# Editing an antibody Fv against a U-box protein

The target is a U-box domain-containing protein from Streblomastix strix.

Target sequence: MNEGFICPITQEIMVDPVIAEDGISYEREAIVDWLKVNKTSPITRQRMSGRLQPDLELKKKIEYKN

Starting Fv, with its heavy chain (HC) and light chain (LC) each numbered sequentially: VH: QVQLVQSGAEVKKPGSSVKVSCKASGGSISNSVISWVRQAPGQGLEWMGWIVVIFDDTNYAQKFQGRVIITADESSNTAYMELNSLKSEDTAVYYCAKRDIRRGDNGRLRIDDDREIWGQGTMVTVSS VL: DIVLTQTPLSLPVSLGDQASISCRSSQSLVRPNGPTFLHWYLQKPGQSPKLLIYKVSNRASGVPDRFSGSGSGTDFTLKISRVEAEDLGVYFCSQNYNFLYRTFGAGTKLELK

Predicted starting complex, target first:
């Protein structure tokens, strides 16, 4: 199972990962900005709200490796 | 400069497995994304998956999920693609391709999008 | 997911002709905070693909200025202002909108009449 360390929007290793309603982790700033303009998932194109949850396990892994 | 050299051509029976190697020279694979792409004879390009080497983070195309394993060995500077349960439809040239990961001006690691180095390709023939 | 449709599939030319190749995406490739990740590759006979144009319009290092890329949204074009013999081969467009996977167009074979 891949862990998705790279933000699908920015192509950067994430610093502050958040899980969106599509179950995918993004860089917080990037997905927030995306959802201001588009009310859909960057990946599935399905409608979703701006509800975001911190991905603390992924953040810990990134900080440990980085 | 940086080159990717792949292992030699292979002829395989249906149901067997193949493991293709991709060795980098002139640079390290450690700060790299290594992708695998195949091309059936007379056909287009088909992306199979990638590995972000420093995180051992893999992502596979749905078509190959469960049959492909992409790995990297930093000590030998070599990436590998293993394809199991081979079928005649898997006859193709298999390529590895490399993009660097570098620290950008903002201090974050980013994947380069202006340079991509390809290996020479490995012909895998699956014959019944 | 995202299908790239290239036209034409075969493009016969004479040396010195202008050539134009189209790539149409089944979904918009627009991103609010970034470039469009639509790329072009050239595969010469017997060789591996090589990056030609990245992010719609940027030439990779060593690519002559007779190559140009353009487009936005779903419609993209590669132009060659004067075809030379070394330009013959198969051209592929490619996208990596979400970085979870890539897709390629079926290719356009640029060949002599």
């Amino acid at each position: 199972m891949n862990e998705g360390f790279i933000c699908p929007i920015t192509q950067e290793i994430m610093v502050d990962p958040v899980i969106a309603e599509d179950g995918i982790s993004y860089e917080r700033e990037a997905i927030v900005d995306w959802l201001k303009v588009n009310k859909t998932s960057p990946i599935t194109r399905q409608r979703m709200s701006g509800r975001l949850q911190p991905d603390l396990e992924l953040k810990k892994k990134i900080e440990y490796k980085n | 400069q940086v080159q990717l050299v792949q292992s030699g051509a292979e002829v395989k029976k249906p149901g067997s497995s193949v493991k293709v190697s991709c060795k980098a020279s002139g640079g390290s694979i450690s700060n790299s994304v290594i992708s695998w792409v195949r091309q059936a004879p007379g056909q287009g390009l088909e992306w199979m998956g990638w590995i972000v080497v420093i995180f051992d983070d893999t992502n596979y195309a749905q078509k190959f999920q469960g049959r492909v394993i992409i790995t990297a060995d930093e000590s030998s500077n070599t990436a590998y693609m293993e394809l199991n349960s081979l079928k005649s439809e898997d006859t193709a040239v298999y390529y590895c391709a490399k993009r660097d990961i570098r620290r950008g001006d903002n201090g974050r690691l980013r994947i380069d999008d202006d340079r991509e180095i390809w290996g020479q390709g490995t012909m895998v023939t699956v014959s019944s | 997911d995202i299908v790239l449709t290239q036209t034409p599939l075969s493009l016969p030319v004479s040396l010195g002709d202008q050539a134009s190749i189209s790539c149409r995406s089944s979904q918009s490739l627009v991103r609010p905070n970034g470039p469009t990740f639509l790329h072009w590759y050239l595969q010469k006979p017997g060789q591996s693909p090589k990056l030609l144009i990245y992010k719609v319009s940027n030439r990779a290092s060593g690519v002559p200025d007779r190559f140009s890329g353009s487009g936005s949204g779903t419609d993209f074009t590669l132009k060659i202002s004067r075809v030379e013999a070394e330009d013959l081969g198969v051209y592929f467009c490619s996208q990596n909108y979400n970085f979870l996977y890539r897709t390629f167009g079926a290719g356009t074979k640029l060949e002599l009449k």

Every structure and effect here is computed rather than measured, with outcomes reflecting how a predicted interface is rated.

Step 1. What happens with HC D57N in CDR-H2 and HC R108K in CDR-H3? Prediction: the design ranks about the same, and the start remains the running best. HC R108 forms salt bridges with target E12 and E27 and rests against V15, whereas lysine only lies against E12. HC N57 keeps the hydrogen bond to the backbone of target F5 and adds one to that of E3. A gain may be offsetting a loss.

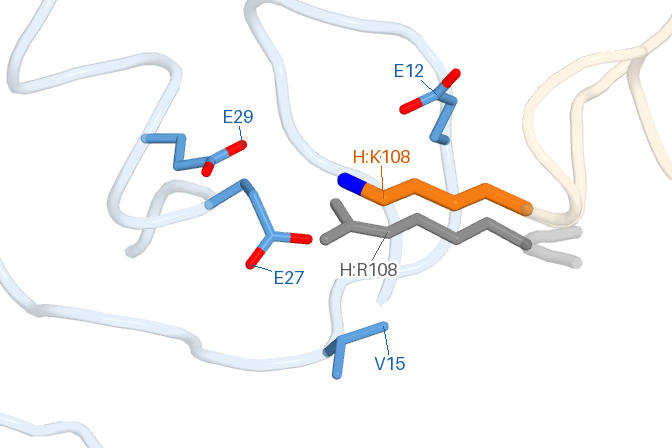
HC R108K beside target E12, V15 and E27, with the old side chain gray, the new one orange and target residues blue. Each close-up shows one of several predicted models, with close polar atoms joined by dashes; the text counts only contacts that most of the models share.

Step 2. What does HC L109K do in CDR-H3? Prediction: the modelled interface improves, and the edit is kept. Like leucine, lysine lies against target I13 and pairs with it backbone to backbone, but it also hydrogen bonds to target N66. Its long carbon stem probably stands in for leucine while its amine reaches a polar partner.

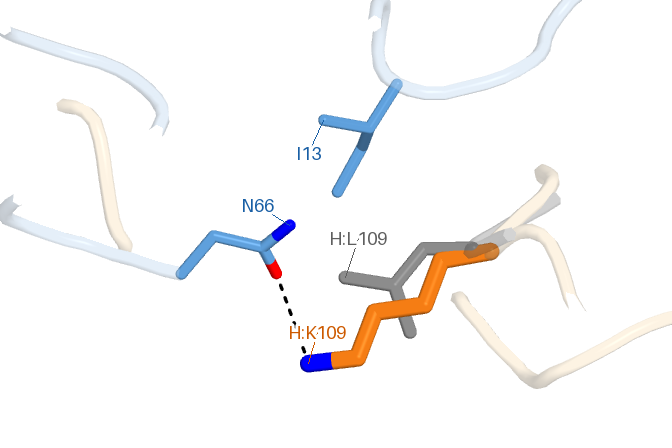
HC L109K with target I13 and N66.

Step 3. Does removing a CDR-H3 charge with HC R99Q matter? Prediction: the ranking is essentially unchanged, and the edit is dropped. Neither side chain has a lasting contact with the target. LC R31 loses its hydrogen bond to the backbone of target P8, apparently at little cost.

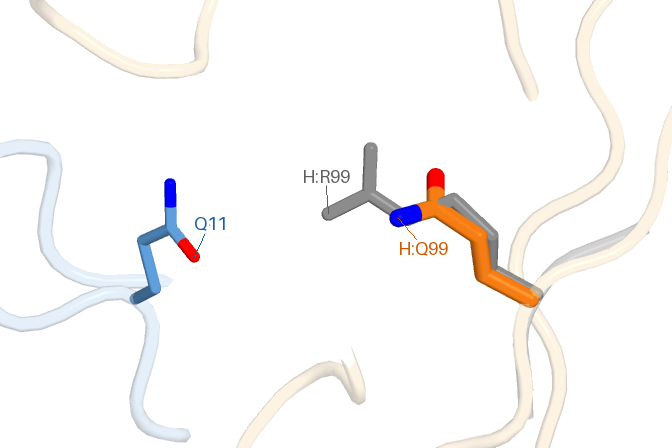
HC R99Q shown with target Q11.

Step 4. How about HC I111V in CDR-H3 with LC G34I in CDR-L1? Prediction: this is a better predicted binder and becomes the running best. The smaller HC V111 preserves the contact with target I6 and the backbone hydrogen bond with Q11. LC I34 reaches target I9, which glycine did not. Elsewhere HC V52 meets target I6, and several hydrogen bonds rearrange. Added hydrophobic contact is a plausible reason, though neither edit can be credited alone.

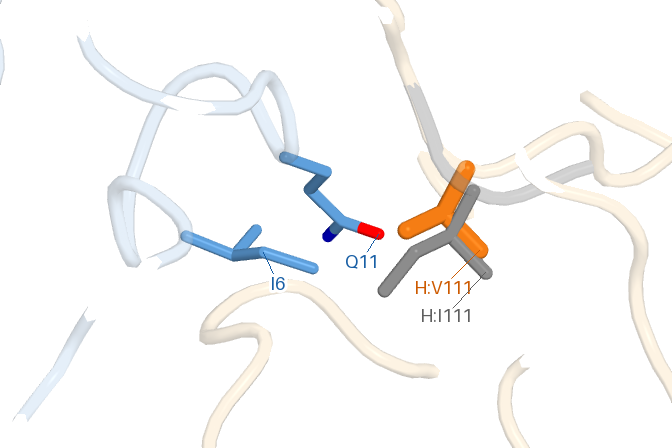
HC I111V with target I6 and Q11.

Step 5. What follows from HC D57S together with LC V56A in CDR-L2? Prediction: the pair ranks worse and is set aside. HC D57 now lies against target N2 and F5 and hydrogen bonds to the backbone of E3, while serine only grazes E3 and F5. LC position 56 stays off the target either way. Serine may be too short, though an indirect effect of the alanine is possible.

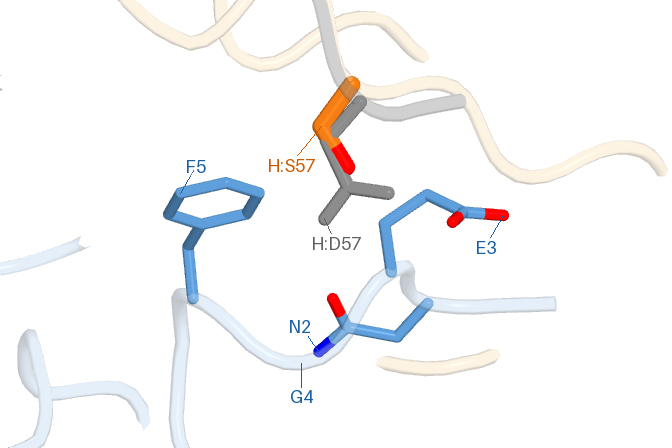
HC D57S with target N2, E3, G4 and F5.

Step 6. And HC D57G by itself? Prediction: the modelled interface deteriorates, so aspartate stays. Glycine gives up the hydrogen bond to target E3 and hardly reaches F5, and LC N96 loses its hydrogen bonds to target Q11. New contacts from HC F55 to target I62 and N66 do not make up the difference. This suggests HC position 57 needs enough side chain to reach the target's N-terminal loop.

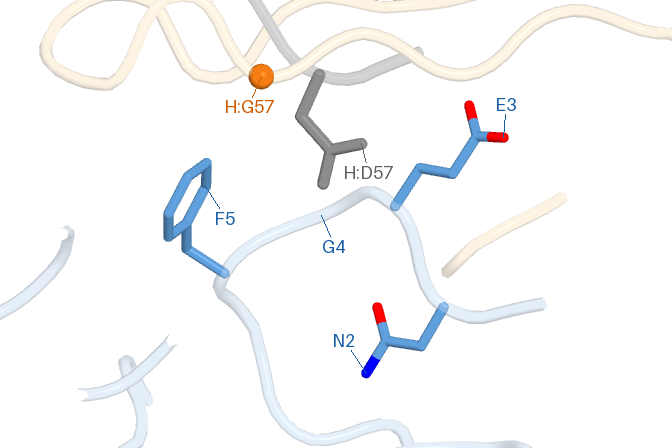
HC D57G with target residues N2 through F5.

Step 7. What is the effect of LC Y101R in CDR-L3? Prediction: it is expected to weaken binding and is not kept. Tyrosine brushes target I43, whereas arginine finds no stable partner, and the neighbouring LC L100 loses its own contact with I43. A charge may be poorly suited to the edge of this hydrophobic patch.

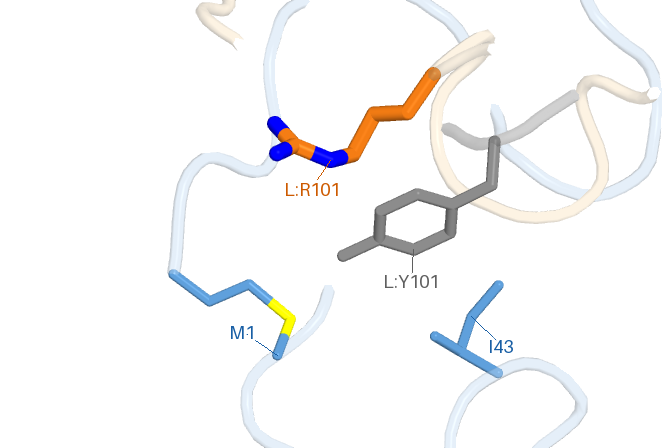
LC Y101R with target M1 and I43.

Step 8. Where do HC D57R and HC V111L take the design? Prediction: it ranks far worse, and the running best stands. HC R57 touches target G4 but loses the hydrogen bond to E3 and brings a positive charge near target K61. HC L111 only skims target I6 and Q11, without valine's backbone hydrogen bond. Charge repulsion and the loss of a beta-branched residue, which favors extended backbone, could both contribute.

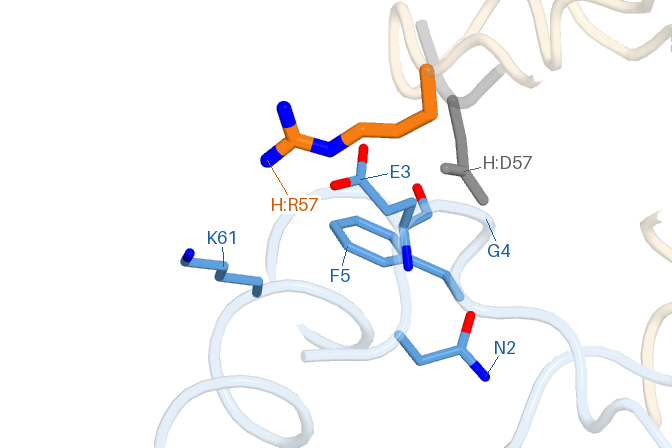
HC D57R with target E3, G4, F5 and K61.

Step 9. What about HC F55I in CDR-H2 with LC N98K in CDR-L3? Prediction: the result is a far poorer predicted binder, and both edits are discarded. HC I55 retains phenylalanine's contacts with target F5 and K65 but loses I13. LC K98 still meets target I43, now placing a charge beside that nonpolar side chain. LC R31 also leaves target I9, and LC N96 loses a backbone hydrogen bond to Q11. Either edit could be responsible.

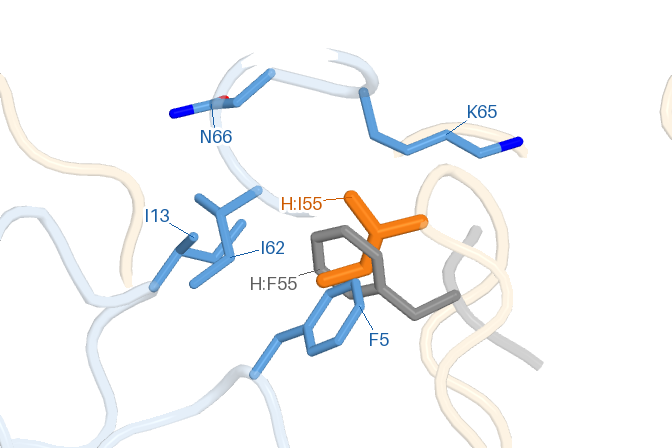
HC F55I with target F5, I13 and K65.

Step 10. How does HC F55P fare at the same CDR-H2 position? Prediction: it ranks better and is carried forward. Proline keeps the contact with target F5 but gives up I13 and K65, while HC D57 moves from target F5 to G4. The contacts do not explain the gain. Proline may steady the loop in a useful shape, and losing I13 alone now looks an unlikely explanation for step 9.

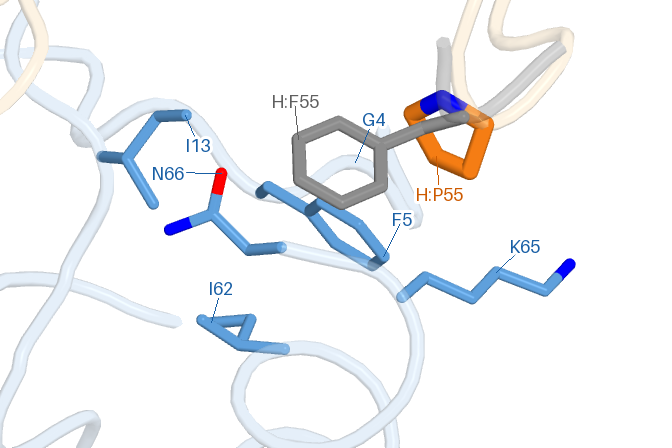
HC F55P with target G4, F5, I13 and K65.

Step 11. What comes of LC Y97E in CDR-L3? Prediction: binding is predicted to weaken, so tyrosine remains. Tyrosine makes only glancing contact with target P8, Q11 and W34, as glutamate does with P8, I9 and Q11. CDR-L1 even gains contacts with target D33 and W34, so the cause is unclear. One possibility is the cost of partly burying an unpaired charge.

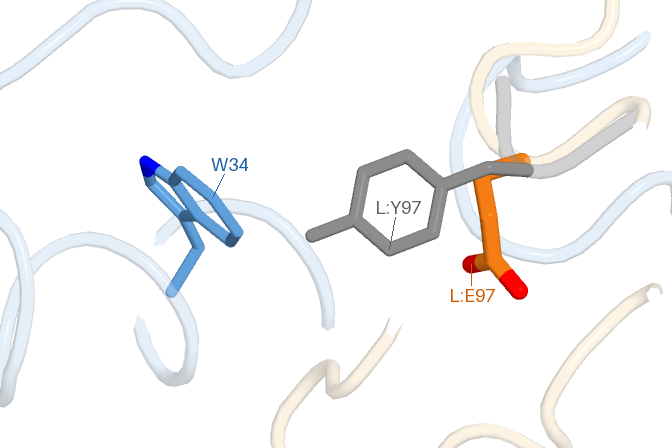
LC Y97E with target W34.

Step 12. What if HC D56G in CDR-H2 accompanies LC Y101F? Prediction: the modelled interface improves, giving a new running best. HC position 56 has no persistent target contact before or after, and LC F101 brushes target I43 just as tyrosine did. The contacts offer no explanation. Glycine might ease the turn after HC P55, or the ring might suit its surroundings better without a hydroxyl.

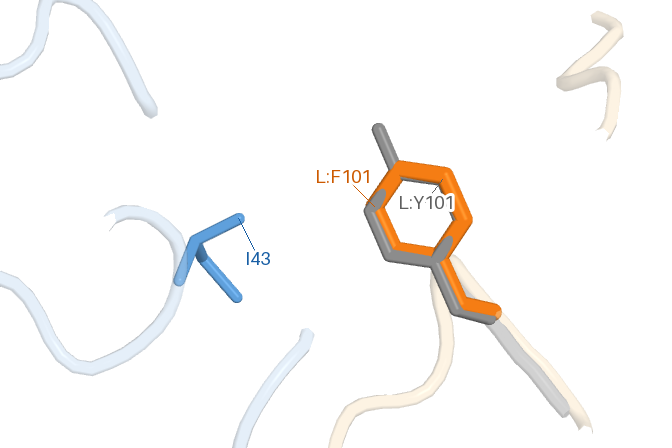
LC Y101F with target I43.

Step 13. How does CDR-H3 respond to HC I101L and HC R108Y? Prediction: the design ranks far worse, and neither edit is kept. HC L101 keeps target I13 and adds I6. HC Y108 gives up the salt bridges with target E12 and E27 and lies against T10 and A30 instead. The binder shifts on the target, breaking the hydrogen bonds from HC N106 to target E12 and from HC K109 to I13. Since lysine was tolerated in step 1, the lost positive charge is a reasonable suspect, although neither step isolates it.

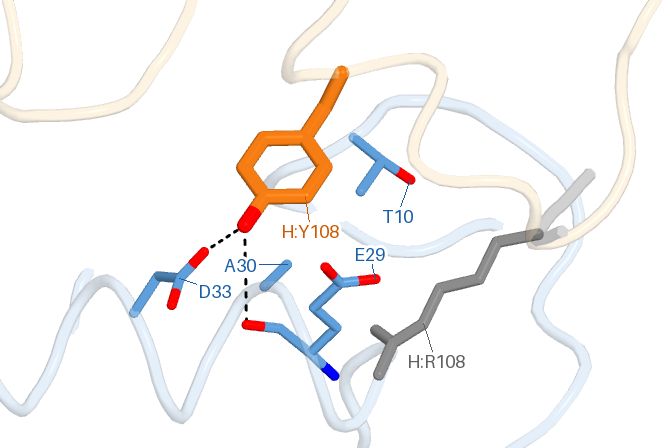
HC R108Y with target T10, E29, A30 and D33, the old binder overlaid on the new pose.

Step 14. What results from HC D113Y in CDR-H3 and LC F37W in CDR-L1? Prediction: the modelled interface deteriorates sharply, and the pair is rejected. Unlike the aspartate, HC Y113 reaches target Q11, resting against it and forming a hydrogen bond. LC W37 touches the same glutamine, as phenylalanine did, while LC L100 loses target P8. The larger side chains may crowd the space around Q11.

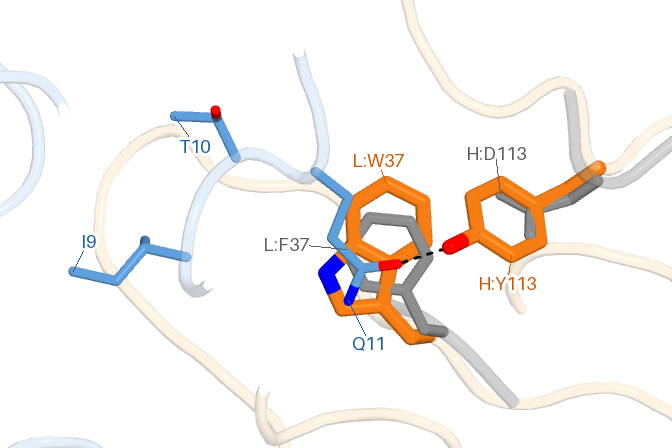
LC F37W and HC D113Y with target I9, T10 and Q11.

Step 15. What if LC F37W comes with HC E116D in CDR-H3 instead? Prediction: this is a poorer predicted binder, and the running best holds. LC W37 again meets target Q11, and neither acid at HC position 116 engages the target. The contacts show no clear cause, but tryptophan is common to this setback and the previous one.

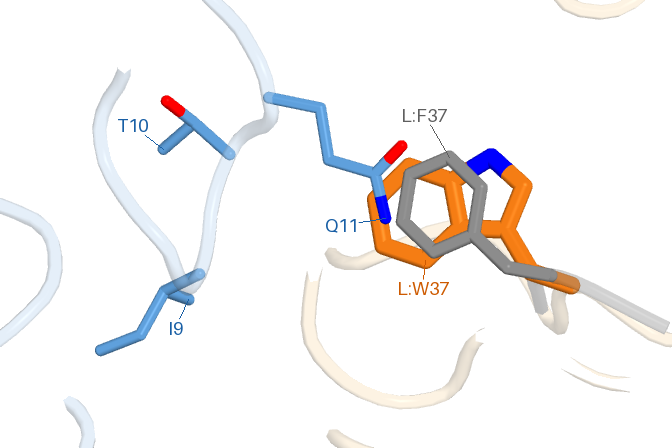
LC F37W with target I9, T10 and Q11.

Step 16. What does tryptophan do elsewhere in CDR-L1, as LC Q27W? Prediction: the design ranks about level, and glutamine is retained. The ring lies against target R45, which glutamine only grazed. Aromatic rings often pair well with arginine, but this added contact brings no evident benefit.

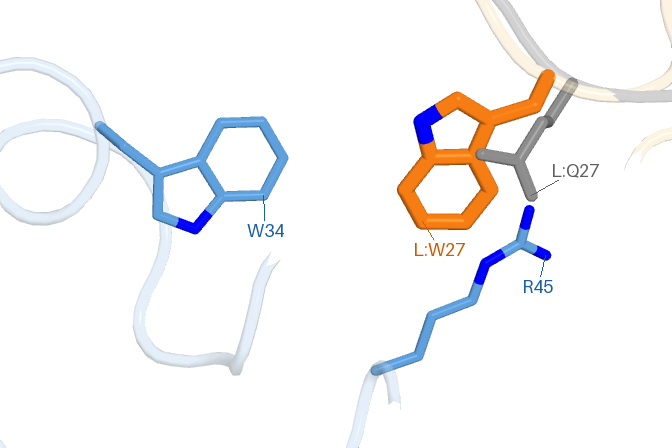
LC Q27W with target W34 and R45.

Step 17. And HC D113Y on its own? Prediction: it ranks worse and is left out. Tyrosine again adds contact and a hydrogen bond with target Q11, so the cost presumably lies in crowding or in losing the aspartate's role within the binder. The drop is smaller than in step 14, suggesting that LC F37W added to the damage there.

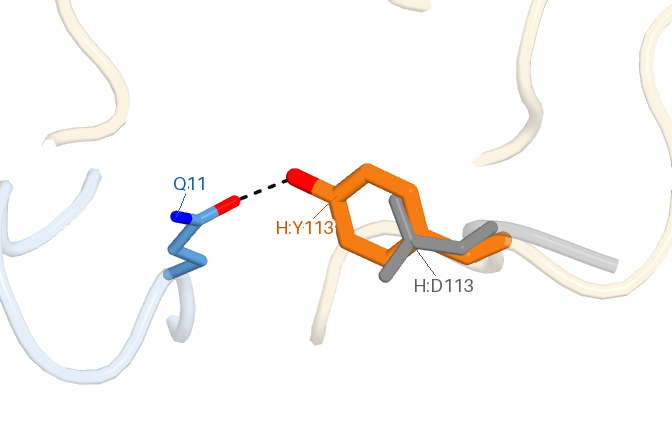
HC D113Y with target Q11.

The overall best is the design from step 12, carrying HC F55P, D56G, L109K and I111V with LC G34I and Y101F. It ranks far better than the start, and its interface is predicted with confidence.

Final sequence: VH: QVQLVQSGAEVKKPGSSVKVSCKASGGSISNSVISWVRQAPGQGLEWMGWIVVIPGDTNYAQKFQGRVIITADESSNTAYMELNSLKSEDTAVYYCAKRDIRRGDNGRKRVDDDREIWGQGTMVTVSS VL: DIVLTQTPLSLPVSLGDQASISCRSSQSLVRPNIPTFLHWYLQKPGQSPKLLIYKVSNRASGVPDRFSGSGSGTDFTLKISRVEAEDLGVYFCSQNYNFLFRTFGAGTKLELK

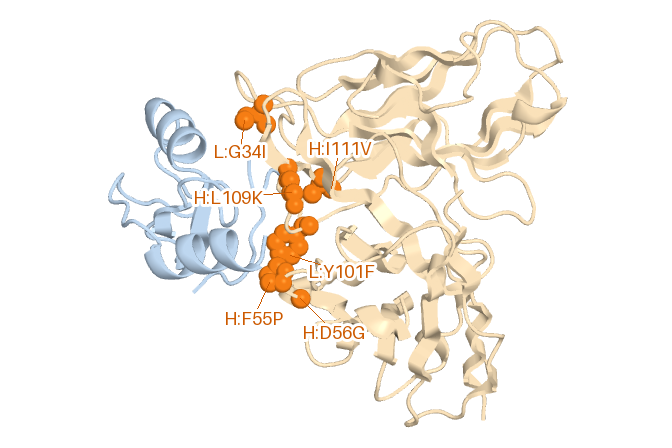
The whole final complex, with the target pale blue, the binder pale orange and side chains that differ from the start as orange spheres.

So what does this target want from a binder? The predictions favor a CDR-H3 that pairs backbone to backbone with target Q11 and I13 and offers positive charge to the nearby acids. HC R108 forms salt bridges with target E12 and E27, while HC R110 and N106 also engage E12. Lysine suits HC position 109, where it reaches target N66, and a beta-branched residue appears to suit HC position 111 against target I6.

In CDR-H2, the predictions favor proline at HC position 55 against target F5, and aspartate, or perhaps asparagine, at HC position 57. On the light chain they favor mostly nonpolar contact: LC I34 on target I9, LC F99 and L100 across target I6, P8 and I43, and an uncharged ring at LC position 101. LC F37 and the hydrogen bonds of LC N96 hold target Q11.

The predictions argue against glycine at HC position 57, tyrosine at HC position 113, glutamate at LC position 97 and arginine at LC position 101. Paired edits also caution, less certainly, against serine or arginine at HC position 57, losing the charge at HC position 108, enlarging LC F37, and combining HC F55I with LC N98K.